Researcher: How does a binder cover greasy side chains on a helical surface while accommodating the polar and charged groups between them? That is the problem posed by FliE, a flagellar hook-basal body complex protein from Buchnera aphidicola subsp. Schizaphis graminum.

The target sequence is: MFIDNIYDQNIYTNIDFLDTNKQKNKKSNNFINHFQKALGEISNIQNNSKKNIEKFQSNHSDISLNDIMINLQKSSISIELAIQVRNRIISAYKEIMNQQI

The starting 67-residue minibinder is: MSKSEILAKEHKKHVEAAEKLVKEVEEKKKGGDDSPEVRKLHKKALKALLEVADSKSEVAKELLEEL

Co-folded model of the target and the binder:
Amino acid sequence: MFIDNIYDQNIYTNIDFLDTNKQKNKKSNNFINHFQKALGEISNIQNNSKKNIEKFQSNHSDISLNDIMINLQKSSISIELAIQVRNRIISAYKEIMNQQI
Amino acid sequence: MSKSEILAKEHKKHVEAAEKLVKEVEEKKKGGDDSPEVRKLHKKALKALLEVADSKSEVAKELLEEL
């Protein structure tokens, strides 16, 4: 089982940052912006992979299904990790908005 | 459960289905089987891979909307 996506390693590091620093600061905003960009890139990468699959169906009948599967998993971030990051962002936001009653 | 979490579980089901079909096609091709039935299975596997791509894109788009 590989993790060959540098963004996954960056995300793990930045999750620890969010847990220990629930402040409105520039580092948190930069992390959230990078996370949103990585999510946007997933759609572009998957759409390009779809186009390549459809092209190979019409022109080539014997492509490596394993290579297609690997390419489809070459996203900026794994879905399971993205869910965890989203949950921590929302939890941090809720904590800030409560401001301690 | 959030909508993105529901979609992610559906995406995982699509991945598992595609992995099973890809494995089945590769095993039959290793045996030298190039019958019309194997070619139909190959096409079914490609369609399953398209569902993997579509479902992953759906999760990513939903996560962006939730942020």

Modeller: Every structure and binding effect here is computed, not measured. Each step is compared with the parent, meaning the best design so far.

Researcher: Before I put E26L on the order sheet, does it hurt binding?

Modeller: Yes, predicted binding suffers. Glu26, on the binder's first helix, only grazes target Leu65 and Asn66, whereas leucine rests against target Asp62. A hydrocarbon beside a carboxylate may be a poor match, and binder Ala18 and Leu49 also lose contact with target Met69. The parent stays.

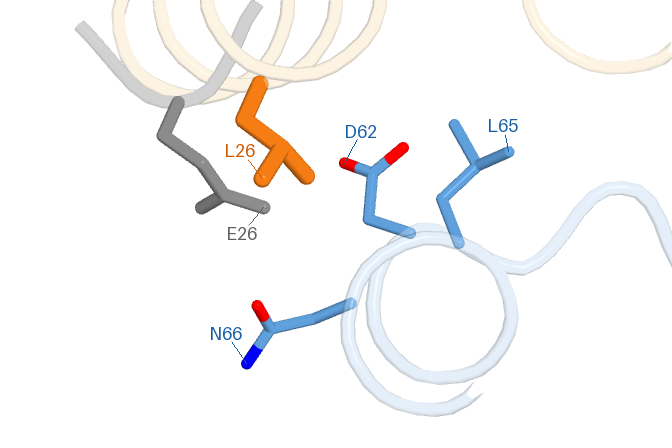
E26L is shown with the old side chain in gray, the new one in orange, and target Asp62, Leu65 and Asn66 in blue. Here and below, any dashes link polar atoms that lie close in one sampled model; the text follows the consensus of the predictions, so the two can differ.

Researcher: Does L50N enhance binding?

Modeller: No, predicted binding is essentially unaltered. On the binder's second helix, Leu50 lies against target Lys50 and Ile53, and asparagine keeps only the Ile53 contact. Leucine seems dispensable here, but the change is not kept.

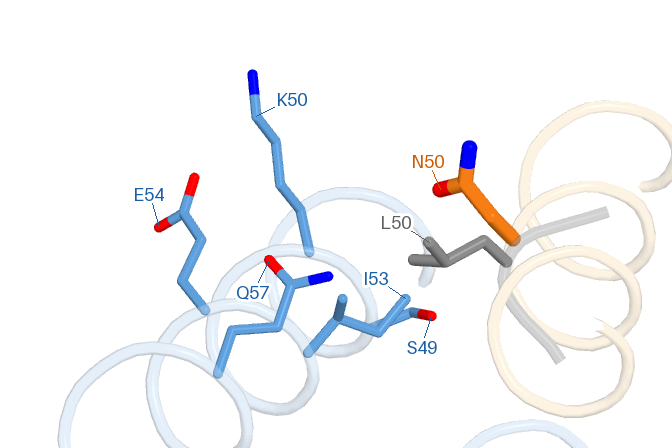
L50N is shown near target Lys50, Ile53 and Gln57.

Researcher: What does L50E do to binding?

Modeller: It strengthens predicted binding and enters the parent. Glutamate also keeps the contact with target Ile53, while binder Lys56 gains packing against target Ile45 and hydrogen bonds to the backbone of Leu72 and Gln73. An acid might suit the nearby target Lys50, but it forms no salt bridge there, and binder Asp54 loses its own. The contacts leave the gain partly unexplained.

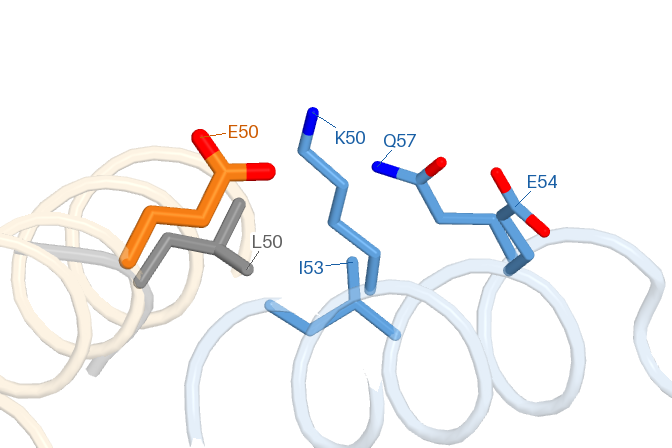
L50E is shown with target Lys50, Ile53, Glu54 and Gln57.

Researcher: Real talk, is V15H+V22T+L67R bad news for binding?

Modeller: Yes, predicted binding suffers badly. In the parent, first-helix Val15 touches target Met69, Val22 touches target Leu65 and Asn66, and the terminal Leu67 meets target Phe35, Gln36 and Ile89. The variant cannot be placed reliably on the target. Making these greasy side chains polar plausibly undermines packing, though no single change can be blamed. None is kept.

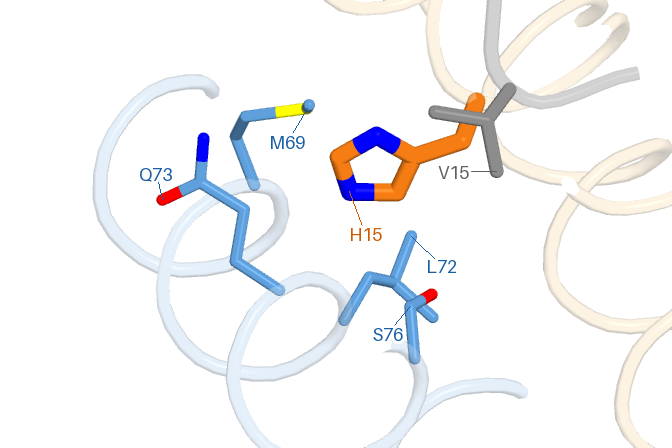
V15H is shown with target Met69, Leu72, Gln73 and Ser76.

Researcher: Does the S57N variant lose affinity?

Modeller: Yes, computed affinity falls sharply, so the parent stands. Ser57, on the binder's second helix, sits against target Ser43 and hydrogen-bonds to its backbone. The larger asparagine may not fit in these surroundings, but the modelled complex is too uncertain to tell.

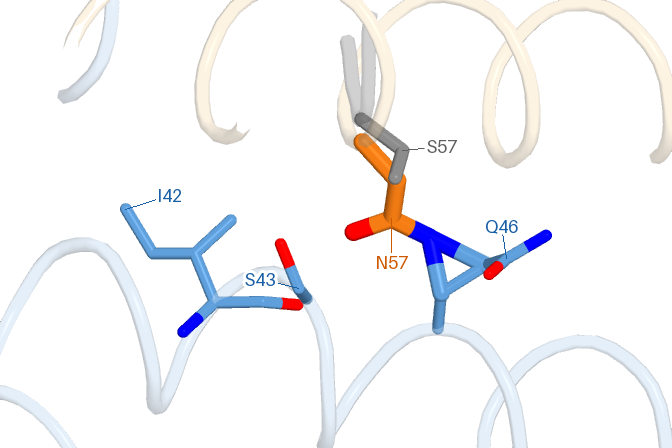
S57N is shown beside target Ile42, Ser43 and Gln46.

Researcher: Evaluate the effect of E19A+K56G+S57N on affinity.

Modeller: Predicted affinity increases slightly, and all three changes carry forward. Binder Ala19 touches target Met69, as glutamate did. Gly56 gives up lysine's packing against target Ile42, Ile45 and Ile79, along with its hydrogen bonds. Binder Asn57 now hydrogen-bonds to target Ser43 and Asn47 and leans on Gln46.

Since S57N alone fares so poorly, its effect depends on its companions. Removing the neighbouring lysine may give the amide room, although a role for E19A cannot be excluded.

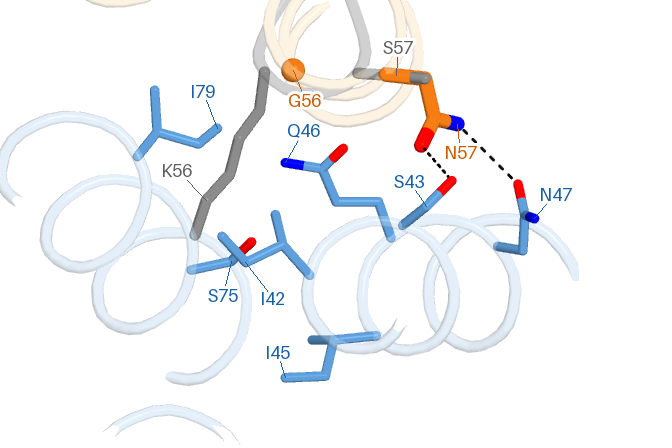
K56G+S57N is shown with target Ile42, Ser43, Gln46, Asn47 and Ile79.

Researcher: Before I order A60I, does it hurt binding?

Modeller: No, it is predicted to help, and it joins the parent. Ala60, on the binder's second helix, scarcely reaches target Leu39. Isoleucine meets both Leu39 and Ile42, probably filling a hydrophobic gap. Binder Asn57 also gains a hydrogen bond to target Gln46.

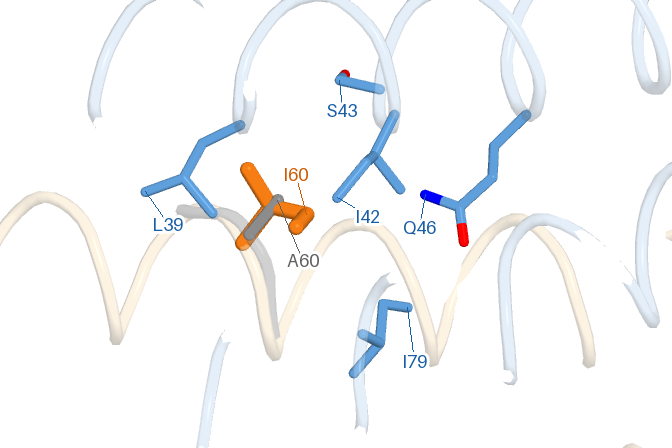
A60I is shown with target Leu39, Ile42 and Gln46.

Researcher: Does A19V enhance binding?

Modeller: No, modelled binding is about the same, and alanine stays. Valine at this first-helix position keeps target Met69 and reaches Gln73, but binder Ala18 loses its contact with Met69. The extra bulk may simply trade one contact for another.

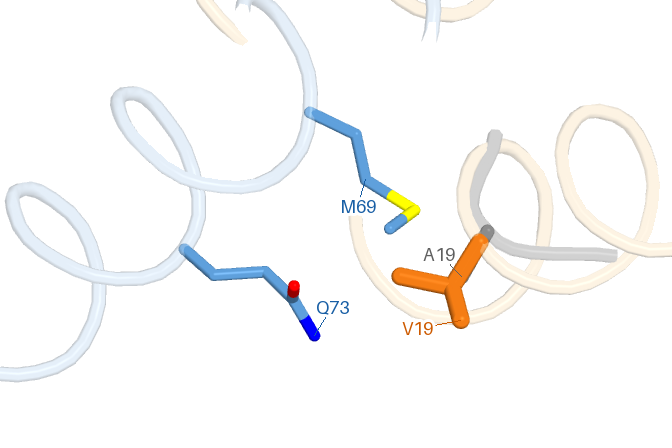
A19V is shown beside target Met69 and Gln73.

Researcher: What does K12T+E50D+D54E do to binding?

Modeller: Nothing notable; predicted binding holds steady. On the binder's first helix, Thr12 loses lysine's salt bridge to target Glu80. On the second, Asp50 gains a bridge to target Lys50, and Glu54 preserves the one that Asp54 makes in the current parent. Gains and losses may cancel, and the parent is unchanged.

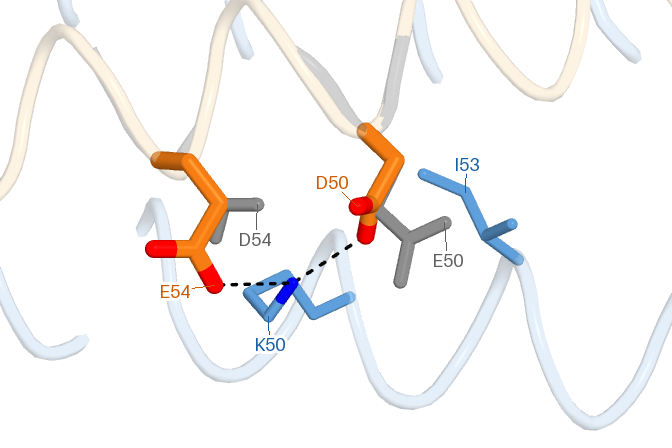
E50D+D54E is shown with target Lys50 and Ile53.

Researcher: Frankly, is V15L+V52M+L63W bad news for binding?

Modeller: Yes, predicted binding drops steeply, and the set is discarded. Binder Leu15 reaches target Met69, which valine only brushes. Met52 adds target Met69 and Gln73 to valine's Leu72 contact. Trp63 keeps leucine's partners, target Leu39, Ile83 and Arg86, and adds Phe35 and Ala82, with a hydrogen bond to the Ala82 backbone.

However, binder Ala8, His11 and Ala18 lose their packing against target Ile83, Ile79 and Met69 respectively. The combined bulk may shift the first helix, though the changes cannot be judged separately.

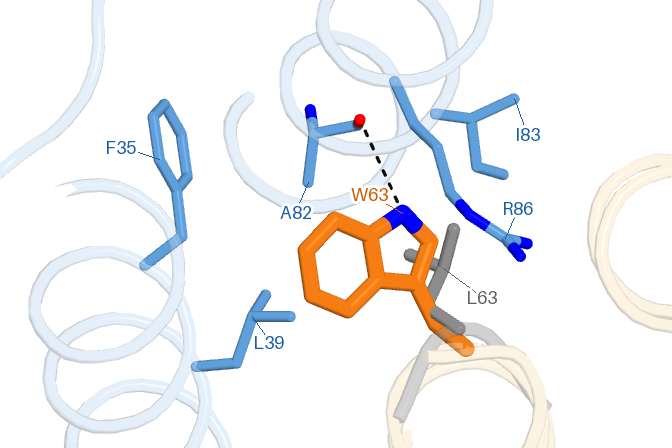
L63W is shown among target Phe35, Leu39, Ala82, Ile83 and Arg86.

Researcher: Does the H42E variant lose affinity?

Modeller: No, it gains a little predicted affinity and becomes the parent. His42, on the binder's second helix, touches target Phe56 and Leu65, while glutamate keeps only Phe56. No new interaction appears, so the contacts do not explain the gain.

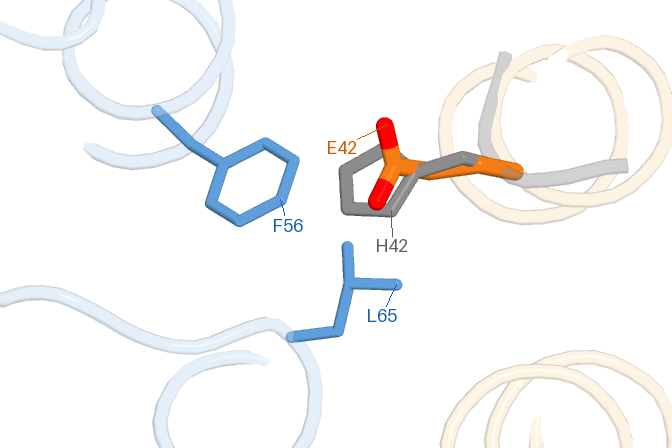
H42E is shown beside target Phe56 and Leu65.

Researcher: Evaluate what S4W+E42L+E66D does to affinity.

Modeller: Computed affinity decreases, so the parent stays. Near the binder's N-terminus, Trp4 covers target Ile83, Arg86 and Asn87, where serine makes little contact. Leu42 adds target Leu65 to Phe56, and Asp66 keeps glutamate's salt bridge to target Arg86. Meanwhile, binder Glu5 loses its hydrogen bond to Asn87, and Ala8 loses Ile83. Tryptophan may displace its neighbours, but either other change could contribute.

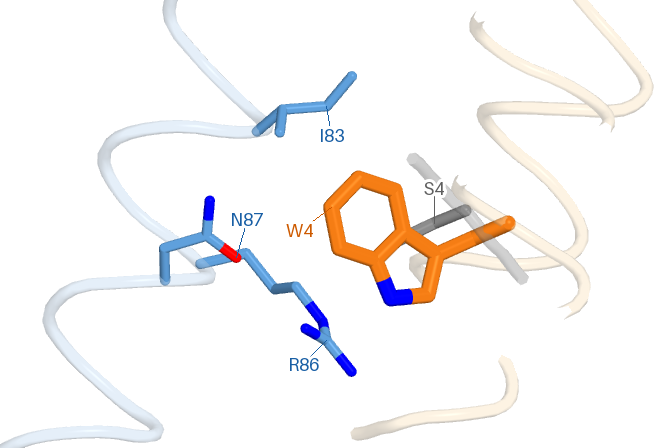
S4W is shown with target Ile83, Arg86 and Asn87.

Researcher: Before V52I goes on the order sheet, does it hurt binding?

Modeller: No, it is predicted to be essentially neutral. Isoleucine on the second helix keeps valine's contact with target Leu72 and adds Met69. Other binder residues already cover Met69, which may be why this brings little. Valine stays.

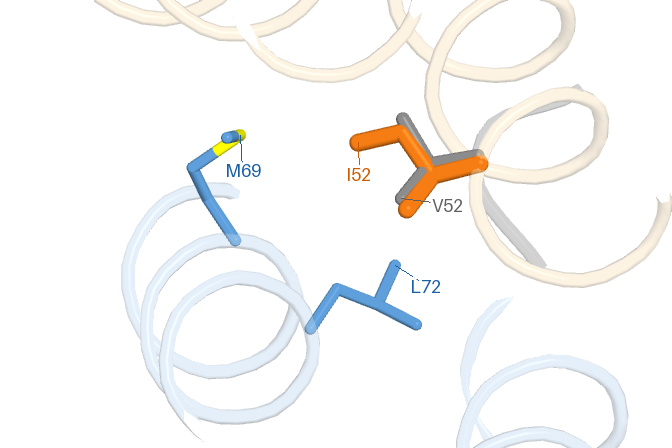
V52I is shown beside target Met69 and Leu72.

Researcher: Does H11Y enhance binding?

Modeller: No, expected binding hardly moves. Like histidine, tyrosine on the first helix lies against target Ile79, and it also touches Ser76 and hydrogen-bonds to its backbone. That bond may only repay the cost of taking polar groups out of water. The change is not kept.

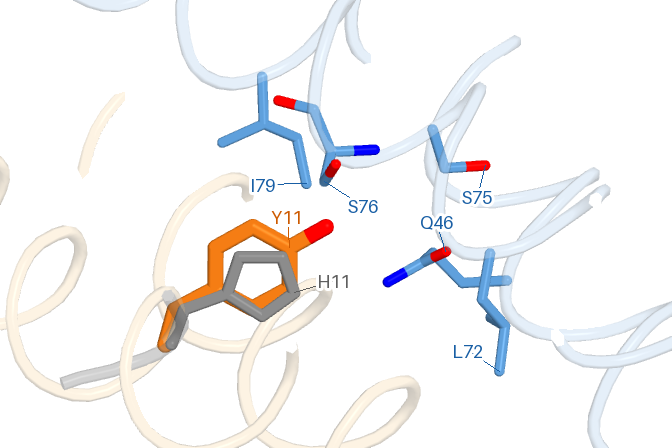
H11Y is shown with target Leu72, Ser76 and Ile79.

Researcher: Which design comes out best overall?

Modeller: The one carrying E19A+H42E+L50E+K56G+S57N+A60I. It is predicted to bind far better than the starting design, with a confidently modelled interface.

Its sequence is: MSKSEILAKEHKKHVEAAAKLVKEVEEKKKGGDDSPEVRKLEKKALKALEEVADSGNEVIKELLEEL

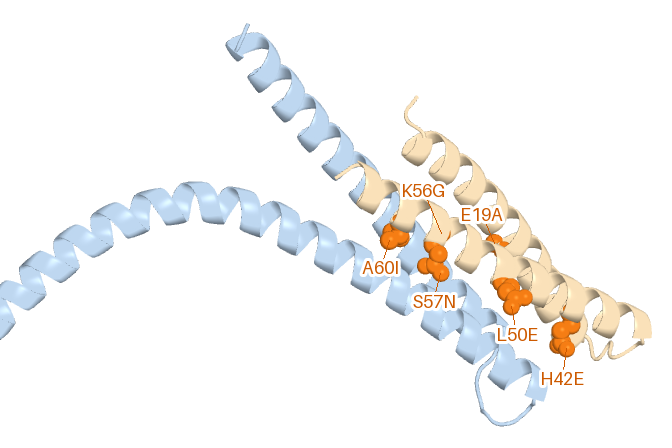
The whole final complex is shown with the target in pale blue, the binder in pale orange, and side chains that differ from the start as orange spheres.

Researcher: What does this target want from a binder?

Modeller: The predictions favor a hydrophobic face of moderately sized side chains. Binder Leu46, Leu49 and Val52 cover the patch formed by target Ile53, Leu65, Met69 and Leu72, with Ala18, Ala19, Val22 and Val25 alongside. Binder Val59, Ile60, Leu63, Leu64 and Leu67 cover target Phe35, Leu39, Ile42, Ile79 and Ile83. Many of these positions are supported by contacts alone; the clearest case for added bulk is isoleucine at 60.

Around that face, they favor glutamate at binder position 50 and, slightly, at 42, for uncertain reasons. Binder Lys12, Asp54 and Glu66 pair with target Glu80, Lys50 and Arg86 respectively. Binder Asn57 suits target Ser43, Gln46 and Asn47 when accompanied by Gly56 and Ala19, but is disfavored alone.

The predictions argue against leucine at binder position 26, making 15, 22 and 67 polar together, enlarging 15, 52 and 63 together, and S4W+E42L+E66D. They favor filling a gap while preserving the surrounding fit, because extra contacts alone often bring no computed gain.